The binder covers a largely hydrophobic patch on a homing endonuclease from Jimgerdemannia flammicorona, where loops and short helices near the start of the chain offer nonpolar side chains and exposed backbone. The sequence used may be only one domain of that enzyme.

Target: MGVKLIPEGHIMYLLLSPIALAHWIMSDGQSHGNLGLFLCTHSFSIPDVVRLMNVLMVRYNLDCTLRMDHGKYPMIYIQARSMPKLQTIVSSYMDPSMLYKIQHIPPKMSISLSLE

Starting binder, a helical miniprotein of 79 residues: SMSLEEEFDLTIKGAKSFIDSVEGKDPEAAKDPLFIKLKKLVKKVEKEGKSDKKKMKEDLHQIISLVFALIKKYNSQNQ

A model of the two together, with the target as the first chain:
Amino acid sequence: MGVKLIPEGHIMYLLLSPIALAHWIMSDGQSHGNLGLFLCTHSFSIPDVVRLMNVLMVRYNLDCTLRMDHGKYPMIYIQARSMPKLQTIVSSYMDPSMLYKIQHIPPKMSISLSLE
Amino acid sequence: SMSLEEEFDLTIKGAKSFIDSVEGKDPEAAKDPLFIKLKKLVKKVEKEGKSDKKKMKEDLHQIISLVFALIKKYNSQNQ
């Protein structure tokens, strides 16, 4: 009876919509100094975190890595290079007061400004 | 990018599959008031359909909030 309620992989693919991803970022996201984004996954086992990462990478083509908080707790780190794509996916579903969580300063933006 | 109508369909399908999975695997979780609220909401939202985009977004946010709350609750109990 202590079976986890983590949805199976195909159910997770269905449930992790742009609205769901926005909700997850607002509730458990932490900006990495205007670079990438940490998603807190303390409630999940390592295999379940990997399933979540696979959805992010396969469905949304977001580059992410597994990070271990204090060597114990898995976190998903969405790489800085994927942040522009993440913004286009979720920004319209986020509360404006929480958009700071997905703010980042892209290196290509500074190059683009100098080339104008 | 996915249209709101596509996201509505996927979310309803996913929520119904999640509900079926919980009822098949964990009868005690299926008695949880949050789970009962999720089932009622999914039925209501499915019947209301896609006539109002603002209401669709609000309803999908509510469904997702309940699903995540249930996942967090029952994963925390296992660890």

Every structure and every effect on binding described here is computed, and none is measured. The starting binder engages the target mainly through helices 1 and 4. Each design is built on the best so far, called the incumbent, and compared with it. Swaps always refer to binder positions.

L60F+N75M, applied to the starting binder, is predicted to yield a looser binder. Both positions lie on helix 4, where L60 rests on target I19 and N75 hydrogen-bonds to the backbone of target S43. Methionine cannot replace that amide chemistry, but the variant has no reliable docked structure, and neither swap can be singled out.

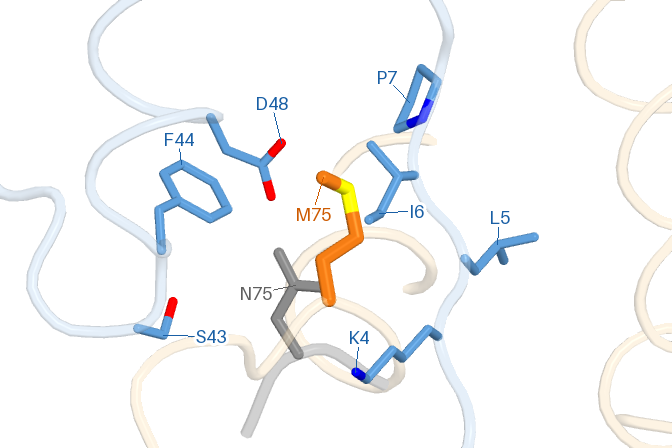
N75M near target L5, S43 and F44, with the old side chain gray, the new one orange and target residues blue. These views use one predicted model apiece and draw its polar contacts as dashes; the text follows the consensus of the predictions, so the two can differ.

The E7F variant is expected to bind worse. On helix 1, E7 hydrogen-bonds to target S17, Y93 and the backbone of I19 while lying against P18. A phenyl ring can make none of these bonds, which may be why no convincing placement emerges.

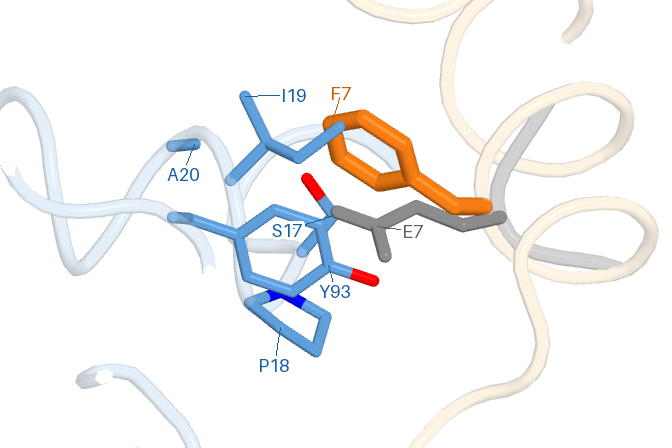
E7F, laid onto the earlier pose, beside target S17, P18, I19 and Y93.

N75H is binding-neutral in the model. Histidine keeps the bond to the backbone of target S43 and adds contact with F44, so another polar side chain seems able to do the same job.

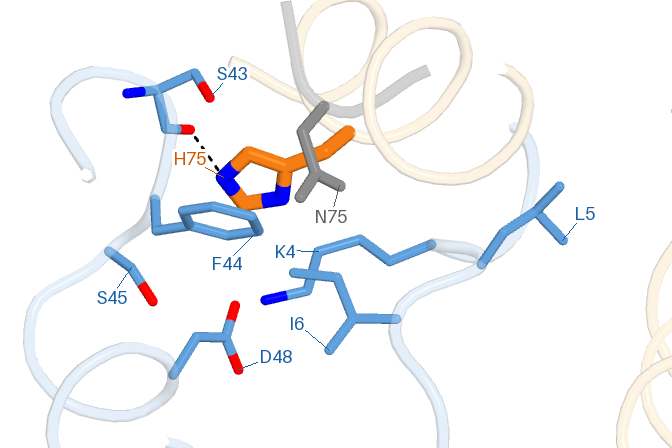
N75H beside target S43 and F44.

T11N is predicted to loosen binding. T11, on helix 1, only grazes target L15 and S17, yet with asparagine the docking becomes uncertain. A more polar residue may sit badly in these largely nonpolar surroundings.

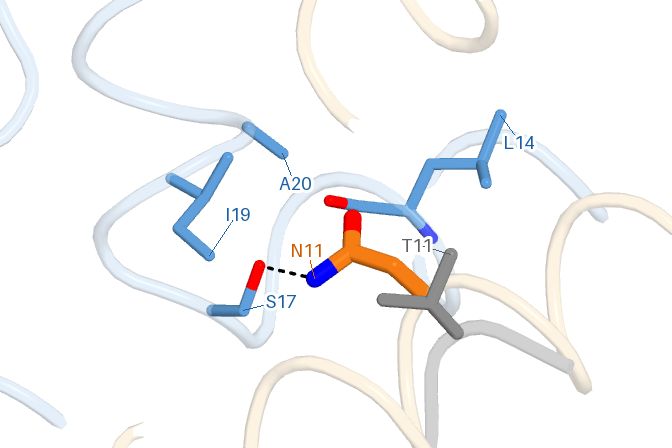
T11N near target L14, S17 and I19.

The A15K+Y74F variant probably binds worse, by the computation. A15 on helix 1 scarcely reaches target L15, and Y74 on helix 4 leans on target L5. The pair adds a long, charged side chain and removes a hydroxyl, but without a dependable complex the cause stays open.

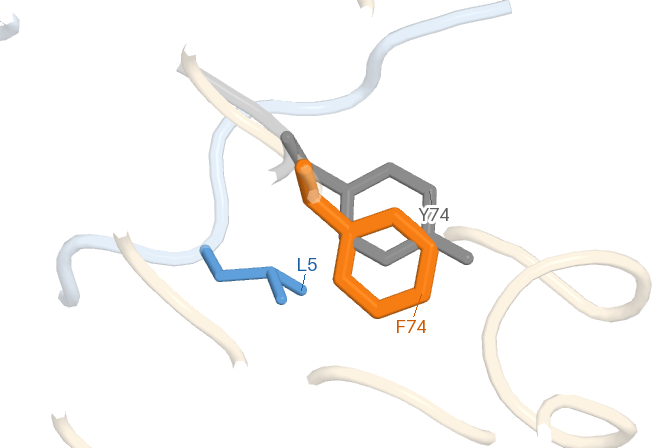
Y74F beside target L5.

T11I+D26I is a large predicted gain for binding. Binder I11 now packs against target I19, and in a binder loop I26 settles on target I6, where aspartate had only brushed M1, V3 and L5. The binder shifts: its M2 meets target S17 and R59, its F18 moves from target P7 to I6, and its contacts from K13 and S17 fall away. Both isoleucines plausibly cover hydrophobic surface better than the polar residues they replace, though their shares cannot be separated. This design becomes the incumbent.

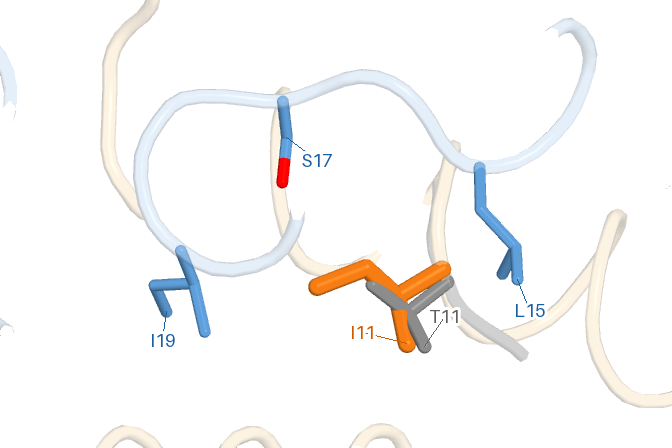
T11I beside target L15, S17 and I19.

E7A, applied to the new incumbent, is expected to yield a much looser binder. Alanine can neither reach nor hydrogen-bond to the site around target S17, I19 and Y93, and no trustworthy pose remains. Removing the polar side chain appears costly even when no bulk is added.

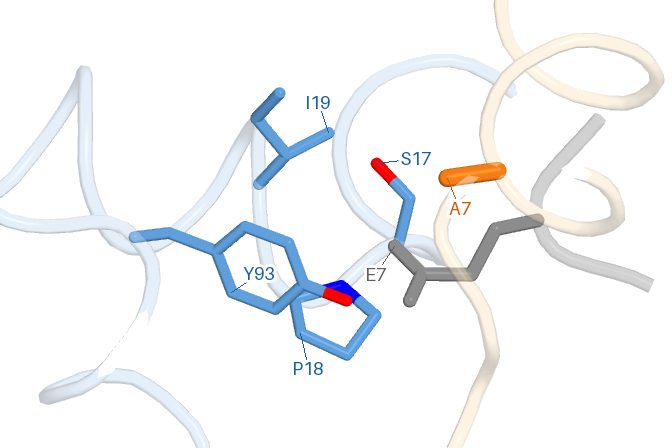
E7A near target S17, P18, I19 and Y93.

The S21Y variant is predicted to bind better. The small serine on helix 1 hardly meets target I6 and P7, whereas tyrosine packs on both and hydrogen-bonds to the backbone of L5. Binder Y74 and N75 also gain contacts with this loop, while K25 loses a backbone bond there and K72 loses its salt bridge to target D28. A ring with a polar tip seems well suited to a loop offering both nonpolar surface and free backbone. S21Y is carried forward.

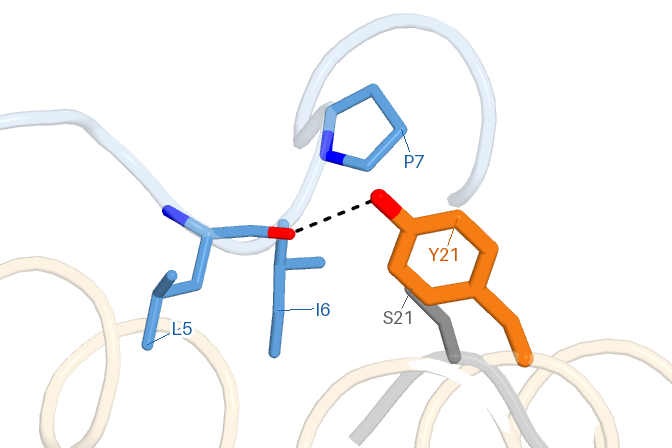
S21Y against target L5, I6 and P7.

E7D+L60A is a computed loss for binding. Aspartate keeps the charge but is one carbon shorter, and it loses the bonds to target S17 and the I19 backbone. Alanine at 60 all but lets go of I19. Either shortening could account for the result.

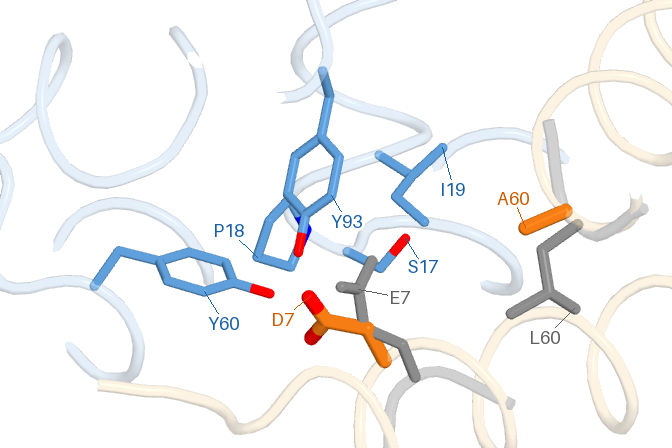
E7D+L60A around target S17, P18, I19 and Y93.

M2Y+I64A yields a far looser binder in the prediction. Near the binder's N terminus, M2 lies on target S17, P18 and R59, but tyrosine finds no lasting partner. On helix 4, I64 spans target L15, I19, A20 and H23, of which alanine retains only A20. The pose shifts and E7 loses its bonds to target S17 and I19, although it gains a salt bridge to R59. The damage plausibly spreads from one or both vacated sites.

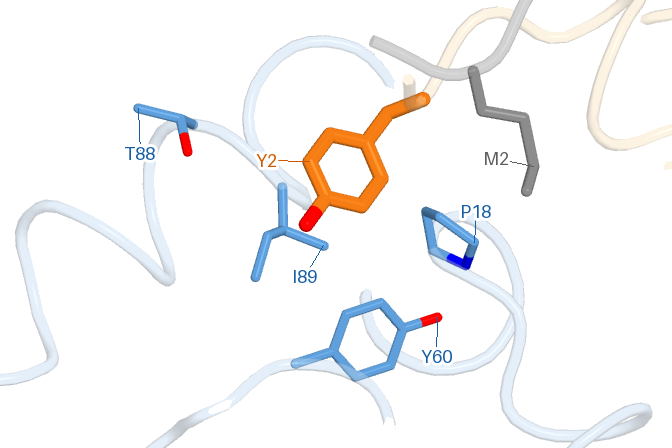
M2Y near target P18 and Y60, with the old binder laid onto the new pose.

The S65K+N75W variant is expected to bind much worse. Lysine on helix 4 reaches target H23, which serine only skims. N75 by now bonds to the backbone of both target L5 and I6, and tryptophan keeps only the L5 bond while spreading onto P7. The binder moves, losing contacts made by M2 and F18 and regaining several from the starting arrangement. Added bulk may push it out of its better position.

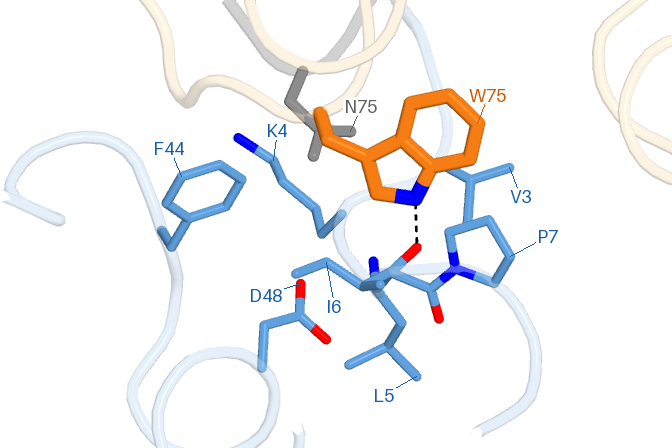
N75W beside target L5, I6 and P7, with the old binder laid onto the new pose.

L4S+S65T is a large predicted loss. Binder L4, on helix 1, gives up a faint contact with target Y93, position 65 stays at the fringe of target H23, and binder I71 slips off target I11. These small changes do not explain so large a drop.

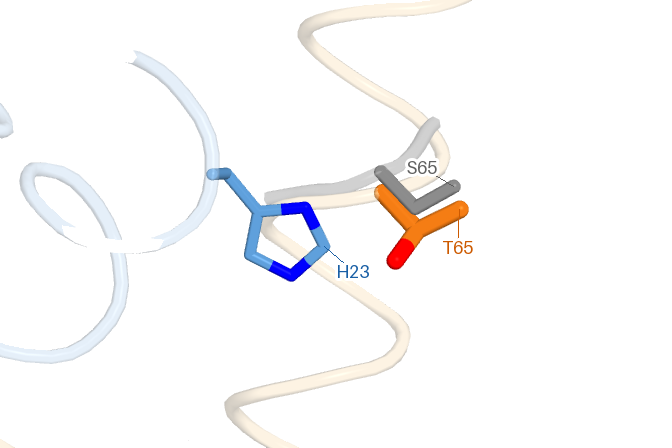
S65T near target H23.

E7Q is predicted to yield a tighter binder. Glutamine keeps the packing on target S17, P18 and I19 and the bond to the I19 backbone, while exchanging a bond to S17 for one to Y93. Binder K57 also gains a bond to the backbone of target S92. Taken with phenylalanine, alanine and aspartate, this suggests that the site needs glutamate's reach and a polar tip, but no negative charge. E7Q joins the incumbent.

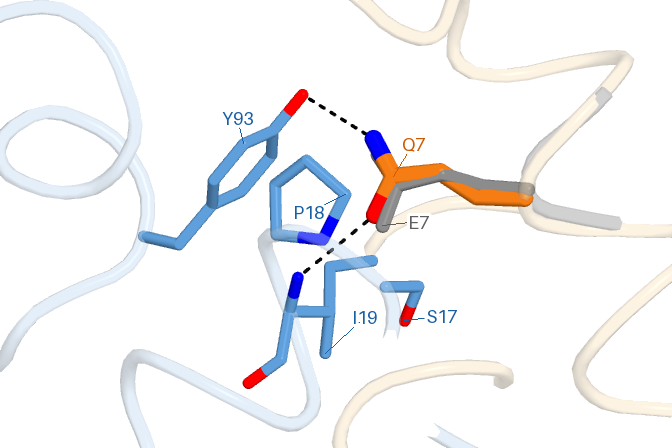
E7Q among target S17, P18, I19 and Y93.

The H61E variant should bind about equally, according to the model. Glutamate on helix 4 stays on target I19 but gives up Y93 and a hydrogen bond to H23. Binder F68 meanwhile trades target W24 for E8, I11 and L15, which may compensate. The incumbent keeps H61.

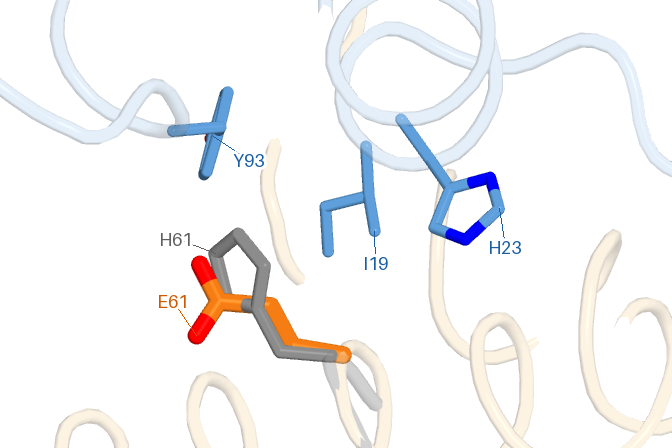
H61E near target I19, H23 and Y93.

I11M is a steep computed loss for binding. Isoleucine packs on target S17 and I19, whereas methionine makes only glancing contacts, and binder L10 and V67 both lose target L15. The K57 backbone bond goes too. Hydrophobicity alone seems insufficient at position 11, where a compact, branched shape may matter as well.

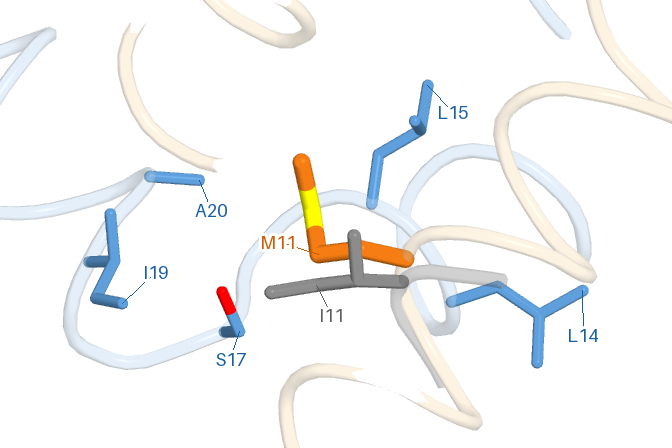
I11M near target L15, S17, I19 and A20.

K57L+N75F is expected to loosen binding. Leucine on helix 4 still touches target Y93 but cannot bond to S92, and phenylalanine replaces the bonds to the target L5 and I6 backbone with packing on I6 and I11. Binder F18 and I26 also lose target I6. Nonpolar contact seems a poor exchange for backbone hydrogen bonds at one or both sites.

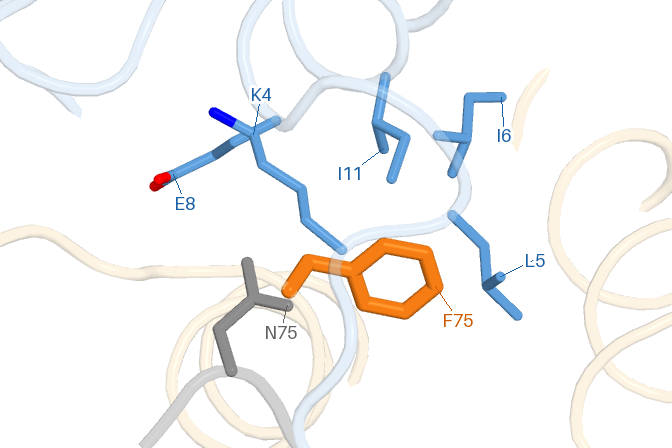
N75F near target L5, I6 and I11.

The I71V variant is predicted to bind about as well as the incumbent. One carbon smaller, valine on helix 4 keeps target I6 and E8 and loses I11, a contact that appears dispensable by itself. The swap is not retained.

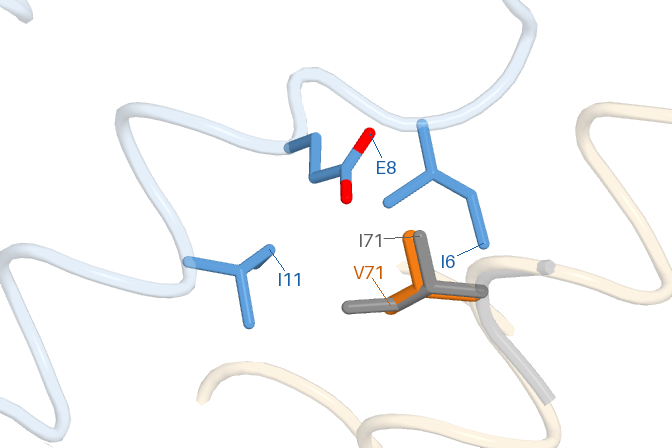
I71V beside target I6, E8 and I11.

F18W+Y74H is a large loss in predicted binding. Binder F18 and Y74 both pack on target I6, but tryptophan moves toward P7 and histidine toward L5. Binder Y21 also loses I6 and its bond to the L5 backbone. Together the altered rings appear to break up the aromatic cluster around target I6.

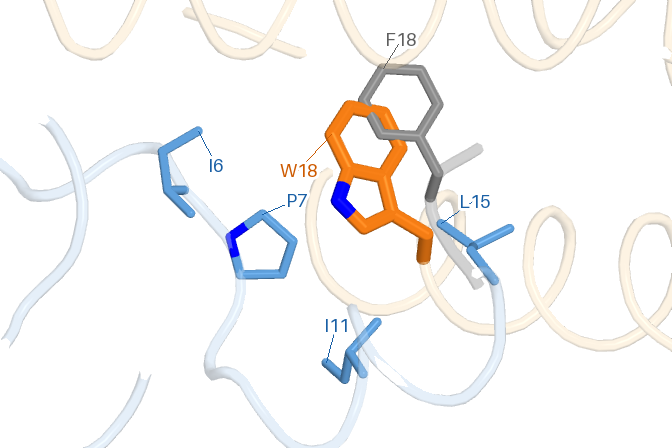
F18W near target I6, P7 and I11.

L60F alone is predicted to yield a much looser binder. Phenylalanine still touches target I19, and Q7 gains a bond to target S17, but binder I11 loses I19, and the distant Y74 and N75 lose target I6. The larger ring may crowd its neighbor and disturb how helix 4 lies. It could also have contributed to the earlier L60F+N75M result.

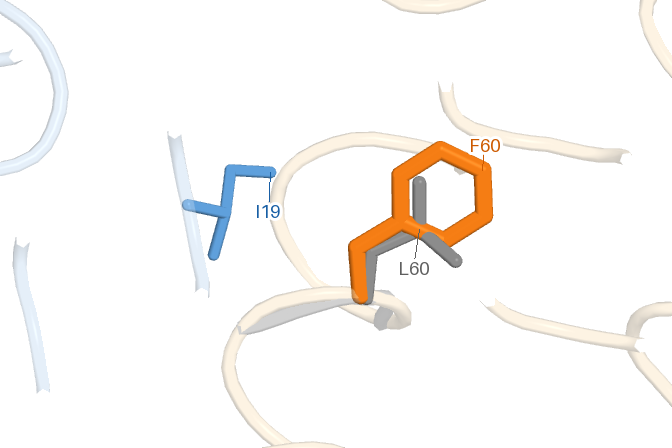
L60F against target I19.

The best design overall is therefore the incumbent carrying E7Q+T11I+S21Y+D26I. It has a confidently modelled interface and is predicted to bind far better than the starting binder.

Final binder: SMSLEEQFDLIIKGAKSFIDYVEGKIPEAAKDPLFIKLKKLVKKVEKEGKSDKKKMKEDLHQIISLVFALIKKYNSQNQ

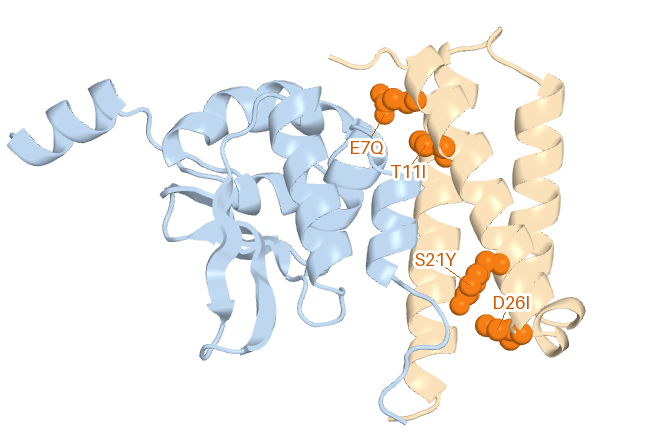
The final complex, with the target pale blue, the binder pale orange and the side chains that differ from the start as orange spheres.

The predictions favor a binder that holds two neighboring regions of this target. Around target L15, S17 and I19, they favor closely fitted aliphatic side chains, with isoleucine at binder 11 and leucine at 60, supported by M2 and I64. Position 7 does best with a long, neutral polar side chain that reaches the target's I19 backbone and Y93. Around target I6, they favor a cluster of binder F18, Y21, I26 and Y74, with Y21 and N75 hydrogen-bonding to the loop's backbone, although several of these preferences rest on paired swaps.

Positions 61 and 71 tolerate the modest changes tried. The predictions argue against shortening position 7 or making it nonpolar, against asparagine or methionine at 11, against phenylalanine at 60 and, less certainly, against replacing the backbone-binding residues at 57 and 75 with hydrophobic ones.